Side-chain changes in a minibinder modelled against archaeal translation initiation factor 1A

The starting design is a helical minibinder of 77 residues that lays its second helix across the strands and loops of archaeal translation initiation factor 1A. All structures here are predictions, and each outcome comes from comparing computed interfaces, with nothing measured.

Target sequence: MPKKKYKSHEVIEIKDVRVPIEGEVLGVVERMVGNDKLVVNCTDGKTRLARIRGKFKKKVWIRNGDIVLVAPWDFQDDRADIVWRYNEGEVKWLKSRGYLSGLNV

Starting binder sequence: GEEEDDREILRELRRLLAEASSEEDFLWDMHAFMRGYRGSRAGRELKRELKKQSTIASAFRAAKRFIRRLARRVAAQ

A model of the two together, with the target as the first chain:
């Protein structure tokens, strides 16, 4: 049987880090602007006004400099919903895989 | 399929419209919900109509028109 080439390393501390799918984009929180909204600088070069939804807000504390996953509005692409916030280990994993190369972080 | 998606979308959008405290809040909640129907016929139709709008008020009116059209389609099935 032919041998297959395998990846030489896995991050043992981090299991399934959520990555963007269609309609999602990564970004860094630039600032909080009140009313459950924040300004996010995204890897696609766009800056968006993003909202933290109710249930998500109650479980997650978001601060300036956090890496988040957003889902832009279909009709107004400068607006988005926050769908995930990454912890420090997940951010390191994302950086190591090149997912954050569009950001100054 | 598409008819089941239409019924589910109609049900949820009516609920969101009834519960919304403002036009903008409805649009935020609608966009969040419709993310799961992006590939559906109804989702593509709604996106097409909303892309024509430049204000929250006009987008809200377009969403209401879409809901009425969707209701007629569901009733005809």
């Amino acid at each position: 049987m032919p041998k297959k080439k395998y990846k030489s390393h896995e991050v043992i501390e981090i299991k399934d880090v959520r990555v963007p799918i269609e309609g999602e984009v990564l970004g860094v929180v630039e600032r909080m602007v009140g009313n459950d909204k924040l300004v996010v600088n995204c890897t696609d070069g766009k800056t968006r006004l993003a909202r933290i939804r109710g249930k998500f807000k109650k479980k997650v504390w978001i601060r300036n400099g956090d890496i988040v996953l957003v889902a832009p509005w279909d009709f107004q692409d400068d607006r988005a919903d926050i769908v995930w916030r990454y912890n420090e280990g997940e951010v390191k994993w994302l950086k190591s895989r090149g997912y954050l190369s569009g950001l100054n972080v | 399929g598409e008819e089941e998606d239409d019924r589910e979308i109609l049900r949820e959008l009516r609920r969101l419209l009834a519960e919304a405290s403002s036009e903008e809040d409805f649009l935020w909640d609608m966009h969040a919900f419709m993310r799961g129907y992006r590939g559906s016929r109804a989702g593509r139709e709604l996106k097409r109509e909303l892309k024509k709008q430049s204000t929250i008020a006009s987008a809200f009116r377009a969403a209401k028109r879409f809901i009425r059209r969707l209701a007629r389609r569901v009733a005809a099935q």

On that helix, the binder's W28 lies among the target's K37, R51, W73, R79 and A80, while the binder's E24 and D29 form salt bridges with target R79 and R51, respectively. The third and fourth helices meet the target loop bearing W73, D74 and F75. Each design is compared with the baseline, the best design up to that point.

The first design makes the change R35Y on the second helix, where the arginine rests against target A71. It scores far above the starting design and becomes the baseline. The tyrosine touches the target's A71, V83 and E24 and hydrogen bonds to that glutamate, although the salt bridge from binder R38 to target D74 is lost. A ring tipped with a hydroxyl seems to suit a small nonpolar patch with a polar rim.

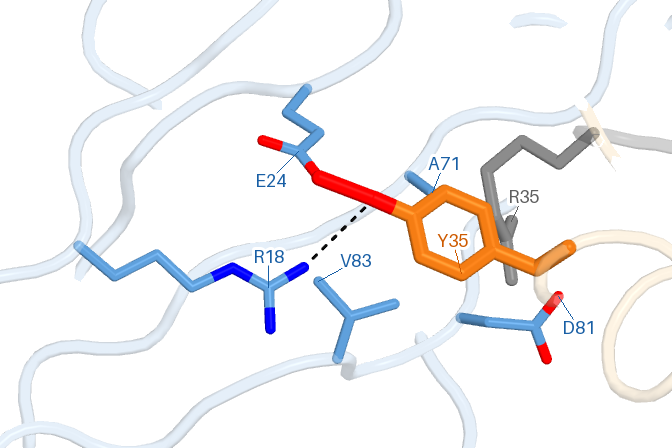
R35Y beside target R18, E24, A71, D81 and V83, with the old side chain in gray, the new in orange and the target's residues in blue. Only one of the repeated predictions is pictured each time, with dashes for its possible hydrogen bonds; a bond that most other predictions lack is treated as absent in the text.

L27F replaces a second-helix leucine that contacts target W73 and F75. This design also scores far above the baseline, and the change is kept. Phenylalanine has the same two partners, but its broad, flat face probably fits their aromatic rings more closely. Binder K47 also gains a salt bridge to target D74.

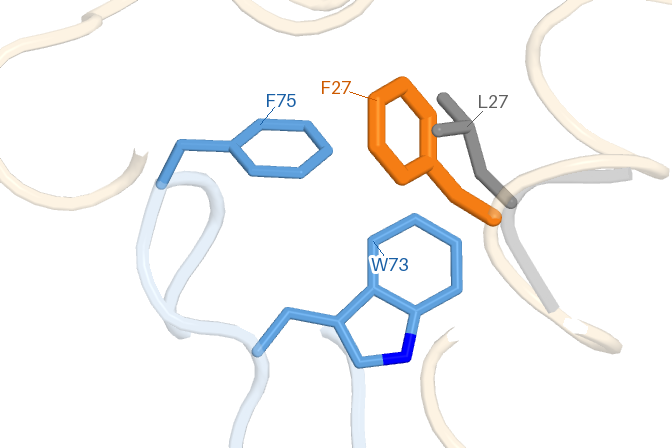
L27F with target W73 and F75.

On the third helix, K47F removes the lysine that lies along target D74 and pairs with its charge. The result falls far below the baseline. Phenylalanine only grazes D74, and the likely cost is the salt bridge, which a nonpolar ring cannot replace.

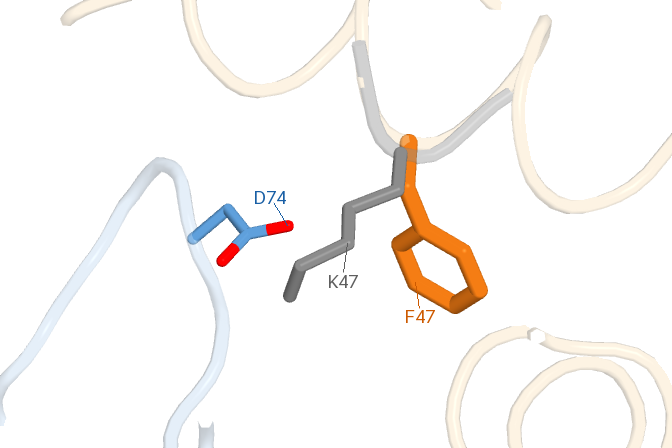
K47F with target D74.

A32S alters a second-helix alanine in only faint contact with target R51, R53 and D81. Scoring above the baseline, it is carried forward with the two earlier changes. Position 32 now makes a hydrogen bond with R53 that involves backbone atoms, so a small polar residue appears to suit this charged surface.

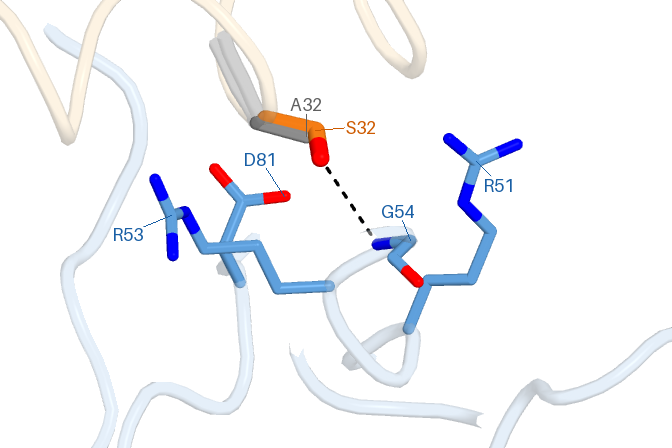
A32S with target R51, R53, G54 and D81.

On the fourth helix, A59G strips the methyl group that sits against target F75. The design scores below the baseline. Glycine keeps no lasting contact with the target, suggesting that even this small patch of nonpolar contact matters; glycine also tends to loosen helices.

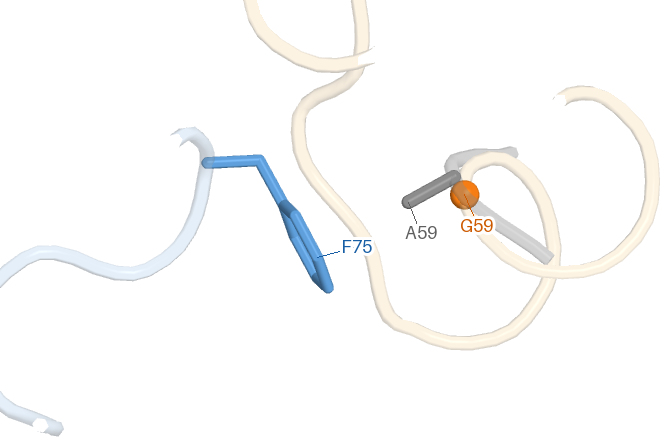
A59G with target F75.

Y35F removes the hydroxyl from a tyrosine that, in the present baseline, hydrogen bonds to target R18 and E24 and lies against R53, A71 and V83. It comes out below the baseline. Phenylalanine retains only R53, and binder W28 and S32 lose their backbone hydrogen bonds to the target. The hydroxyl may therefore help to seat the ring as well as supplying bonds of its own.

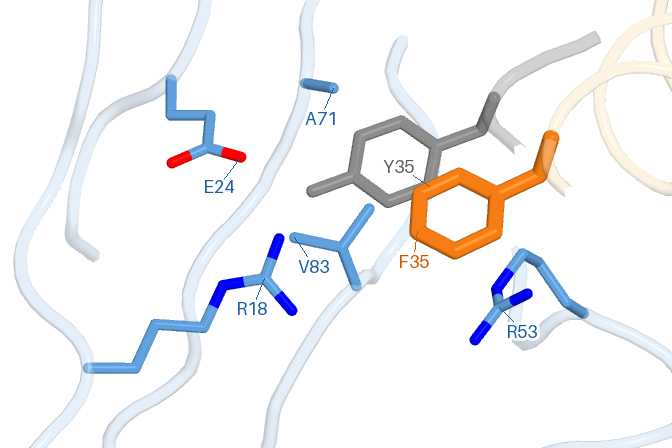
Y35F with target R18, E24, R53, A71 and V83.

Y35V exchanges the same tyrosine, with its reach to target R18 and E24, for a short branched residue. This design scores far below the baseline. Valine touches only V83 and presumably leaves most of the site empty. A new salt bridge from binder R38 to target E24 does not make up the difference.

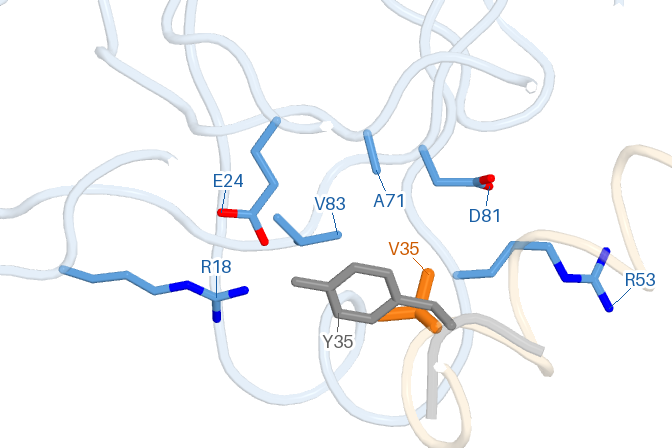
Y35V with target R18, E24, R53, A71, D81 and V83.

The binder's own E24, on the second helix, pairs with target R79, and E24W substitutes a large aromatic residue. The score drops below the baseline. Tryptophan finds target W73 and Q76, but these contacts seem to be worth less than the charge pair they replace.

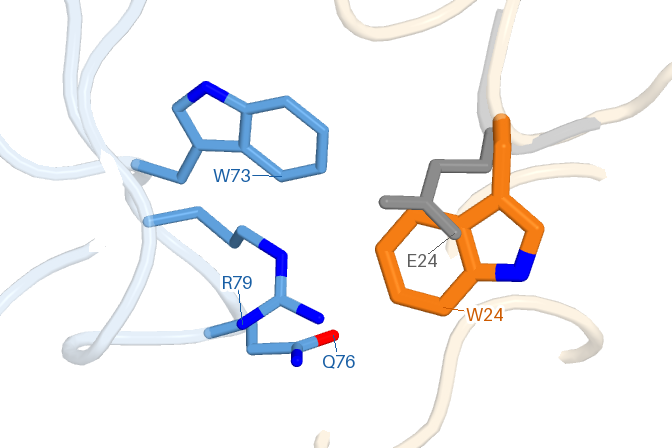
Binder change E24W with target W73, Q76 and R79.

I56L rearranges the branching of a fourth-helix side chain that touches target F75. The design scores about level with the baseline, and isoleucine stays. Leucine makes the same contact, so either shape apparently serves here.

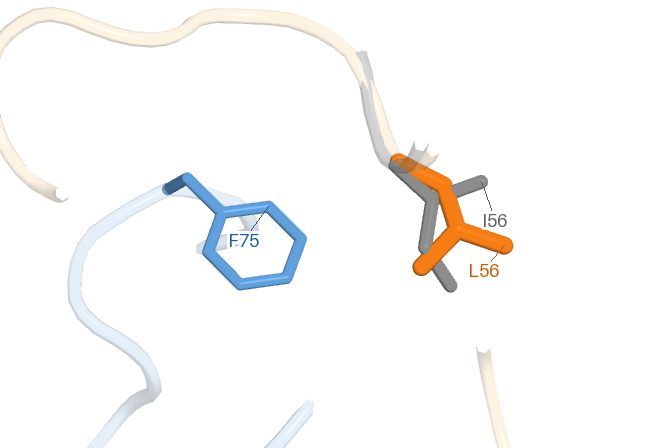
I56L with target F75.

F27L restores the original leucine in place of the ring that meets target W73 and F75, now with S32 present. The reversion scores below the baseline. Leucine again reaches both residues, which supports the inference that the quality of the fit separates the two side chains.

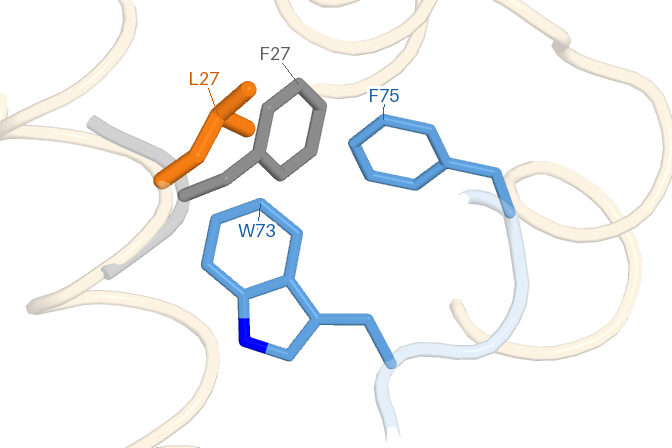
F27L with target W73 and F75.

A59M puts a long, flexible side chain where alanine abuts target F75. The design lands far below the baseline. Methionine still touches F75, and binder M30 now does too, but binder H31 loses that contact and Y35 loses its hydrogen bond to target R18. The added bulk appears to shift the binder on the target.

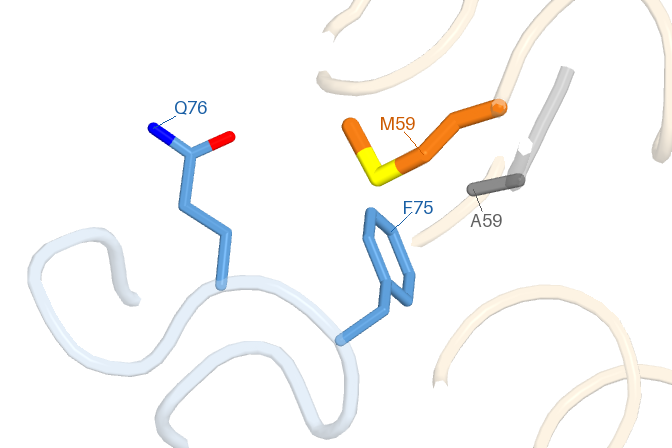
A59M with target F75 and Q76.

H31K replaces the second-helix histidine that lies against target W73 and F75. Its score is far below the baseline. Lysine keeps W73 but trades F75 for D81, while hydrogen bonds from binder W28, S32 and Y35 disappear. A compact ring probably fits the aromatic pair better than a flexible charged chain.

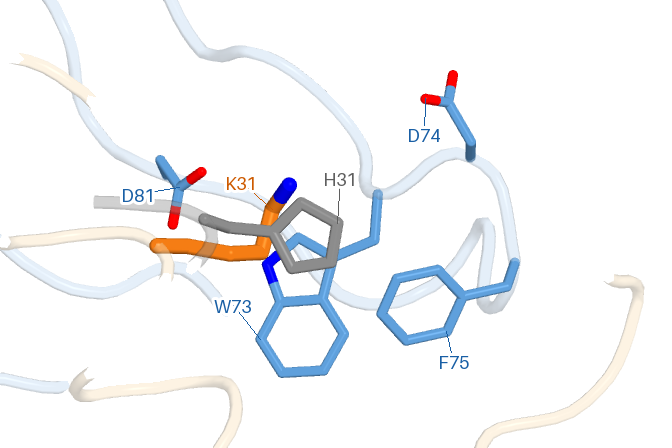
H31K with target W73, D74, F75 and D81.

W28Q changes the binder's most widely connected residue, which touches target K37, L49, A50, R51, W73 and R79 and has a backbone hydrogen bond with R51. The design scores far below the baseline. Glutamine hydrogen bonds to R51 but touches only R51 and W73. It evidently cannot match the indole's cover of a site lined with nonpolar groups and the long stems of basic residues.

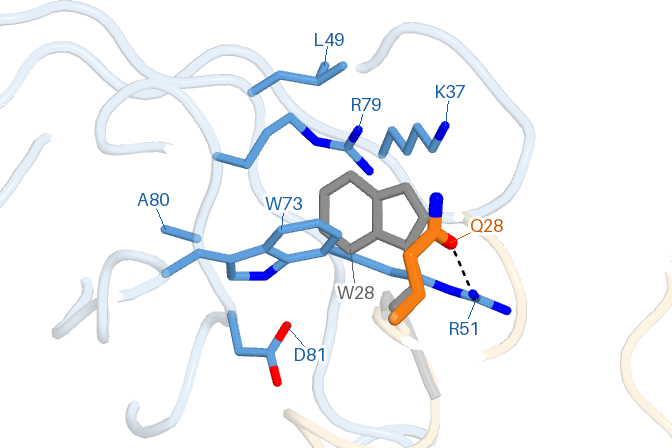
W28Q with target K37, L49, R51, W73, R79, A80 and D81.

A59R brings length and positive charge to the alanine position facing target F75. This too scores far below the baseline. Arginine contacts F75 and hydrogen bonds to its backbone, yet binder H31 is displaced much as it is with methionine, and S32 and Y35 each lose a hydrogen bond. Together with the glycine result, this suggests room for a methyl group but not for a long chain.

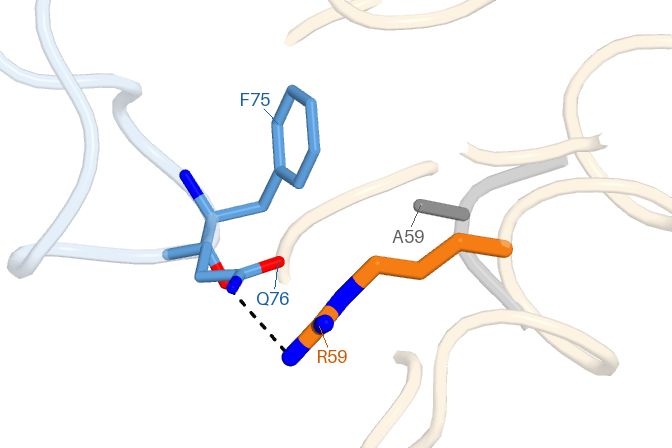
A59R with target F75 and Q76.

K47Y offers a polar aromatic residue in place of the lysine paired with target D74. It scores below the baseline, though by less than phenylalanine does. Tyrosine scarcely reaches D74, and the failure of both rings to match lysine points to a preference for positive charge.

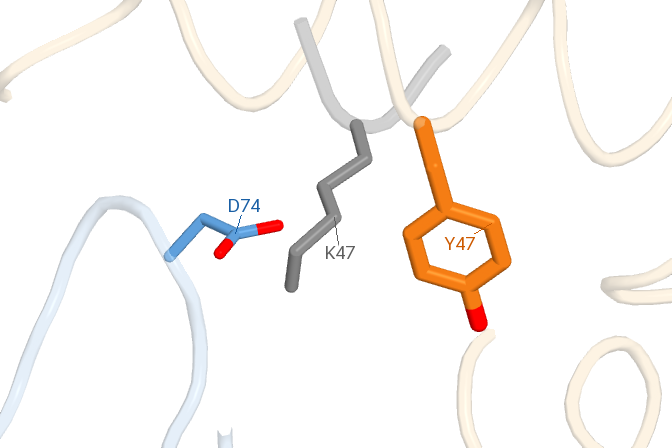
K47Y with target D74.

Y35P puts proline in the second helix, removing the tyrosine that spans target R18, E24, R53, A71 and V83. The outcome is a score below the baseline. Proline touches only R53, cannot form the tyrosine's hydrogen bonds and may distort the helix. The contacts do not explain why it costs less than valine.

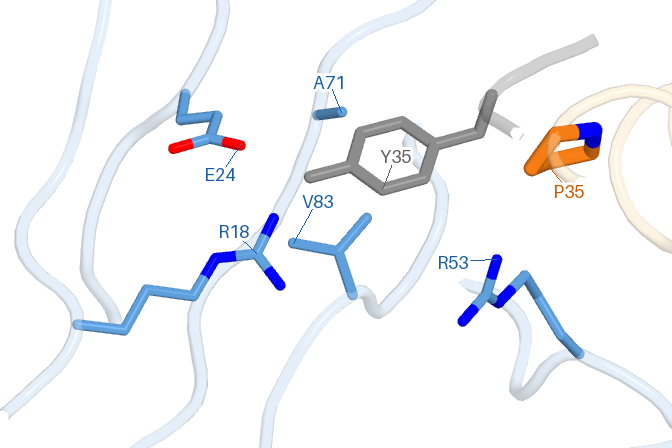
Y35P with target R18, E24, R53, A71 and V83.

Y35R returns the starting arginine to the site where tyrosine bonds to target R18 and E24. The design scores far below the baseline. Arginine forms a salt bridge with target D81 and touches V83, but binder W28 and S32 lose their backbone hydrogen bonds. Of the residues tried here, only tyrosine both covers the patch and bonds to R18 and E24, which plausibly accounts for its lead.

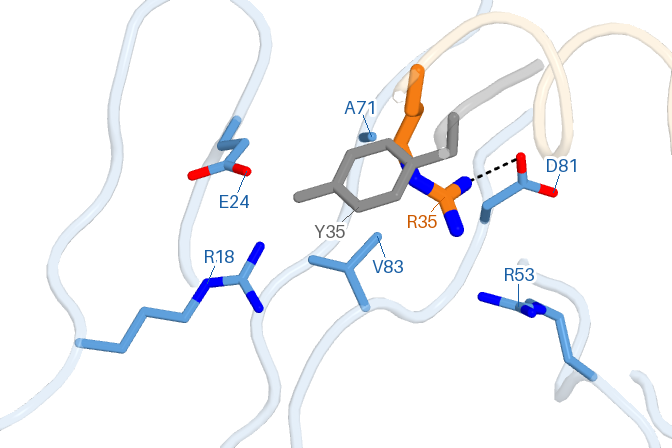
Y35R with target R18, E24, R53, A71, D81 and V83.

F33H changes a second-helix phenylalanine that has no consistent contact with the target. It scores far below the baseline. Histidine makes no such contact either, although binder W28 loses its backbone hydrogen bond to target R51. Direct contacts do not explain the size of the drop; the phenylalanine may support the binder's own fold.

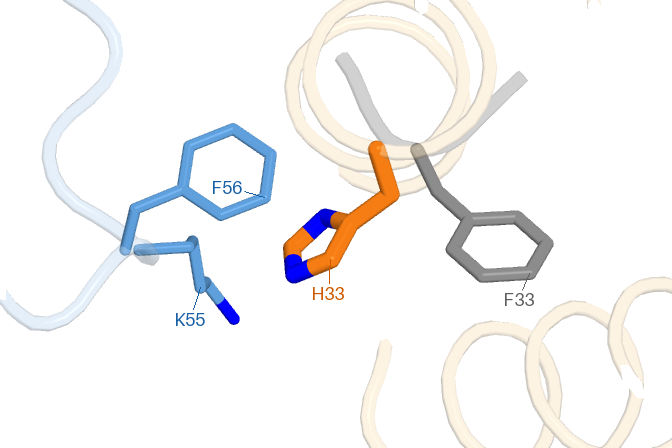
F33H with target K55 and F56.

The best design overall is therefore L27F/A32S/R35Y, which scores far above the starting design and has a confidently predicted interface.

Final binder sequence: GEEEDDREILRELRRLLAEASSEEDFFWDMHSFMYGYRGSRAGRELKRELKKQSTIASAFRAAKRFIRRLARRVAAQ

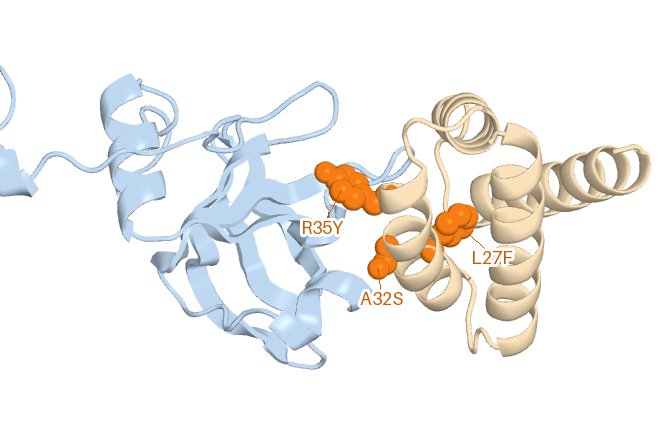
The final complex, with the target in pale blue, the binder in pale orange and the side chains that differ from the start as orange spheres.

For this target, the predictions favor a binder whose second helix carries most of the interface through rings: tryptophan at 28 in the site around target R51 and W73, phenylalanine at 27 and histidine at 31 against target W73 and F75, and tyrosine at 35 bonding to target R18 and E24. Serine is preferred to alanine at 32, beside target R53. Opposite charges complete the arrangement, with binder E24 facing R79 and binder K47 facing D74; the pairing of binder D29 with R51 persists but is untested. Near target F75, binder position 56 accepts isoleucine or leucine, whereas 59 does best with alanine. The models disfavor trading salt bridges at 24 or 47 for aromatic bulk, giving up the favored rings, placing glycine or a long side chain at 59, and changing binder F33 to histidine, even though it makes no consistent contact with the target.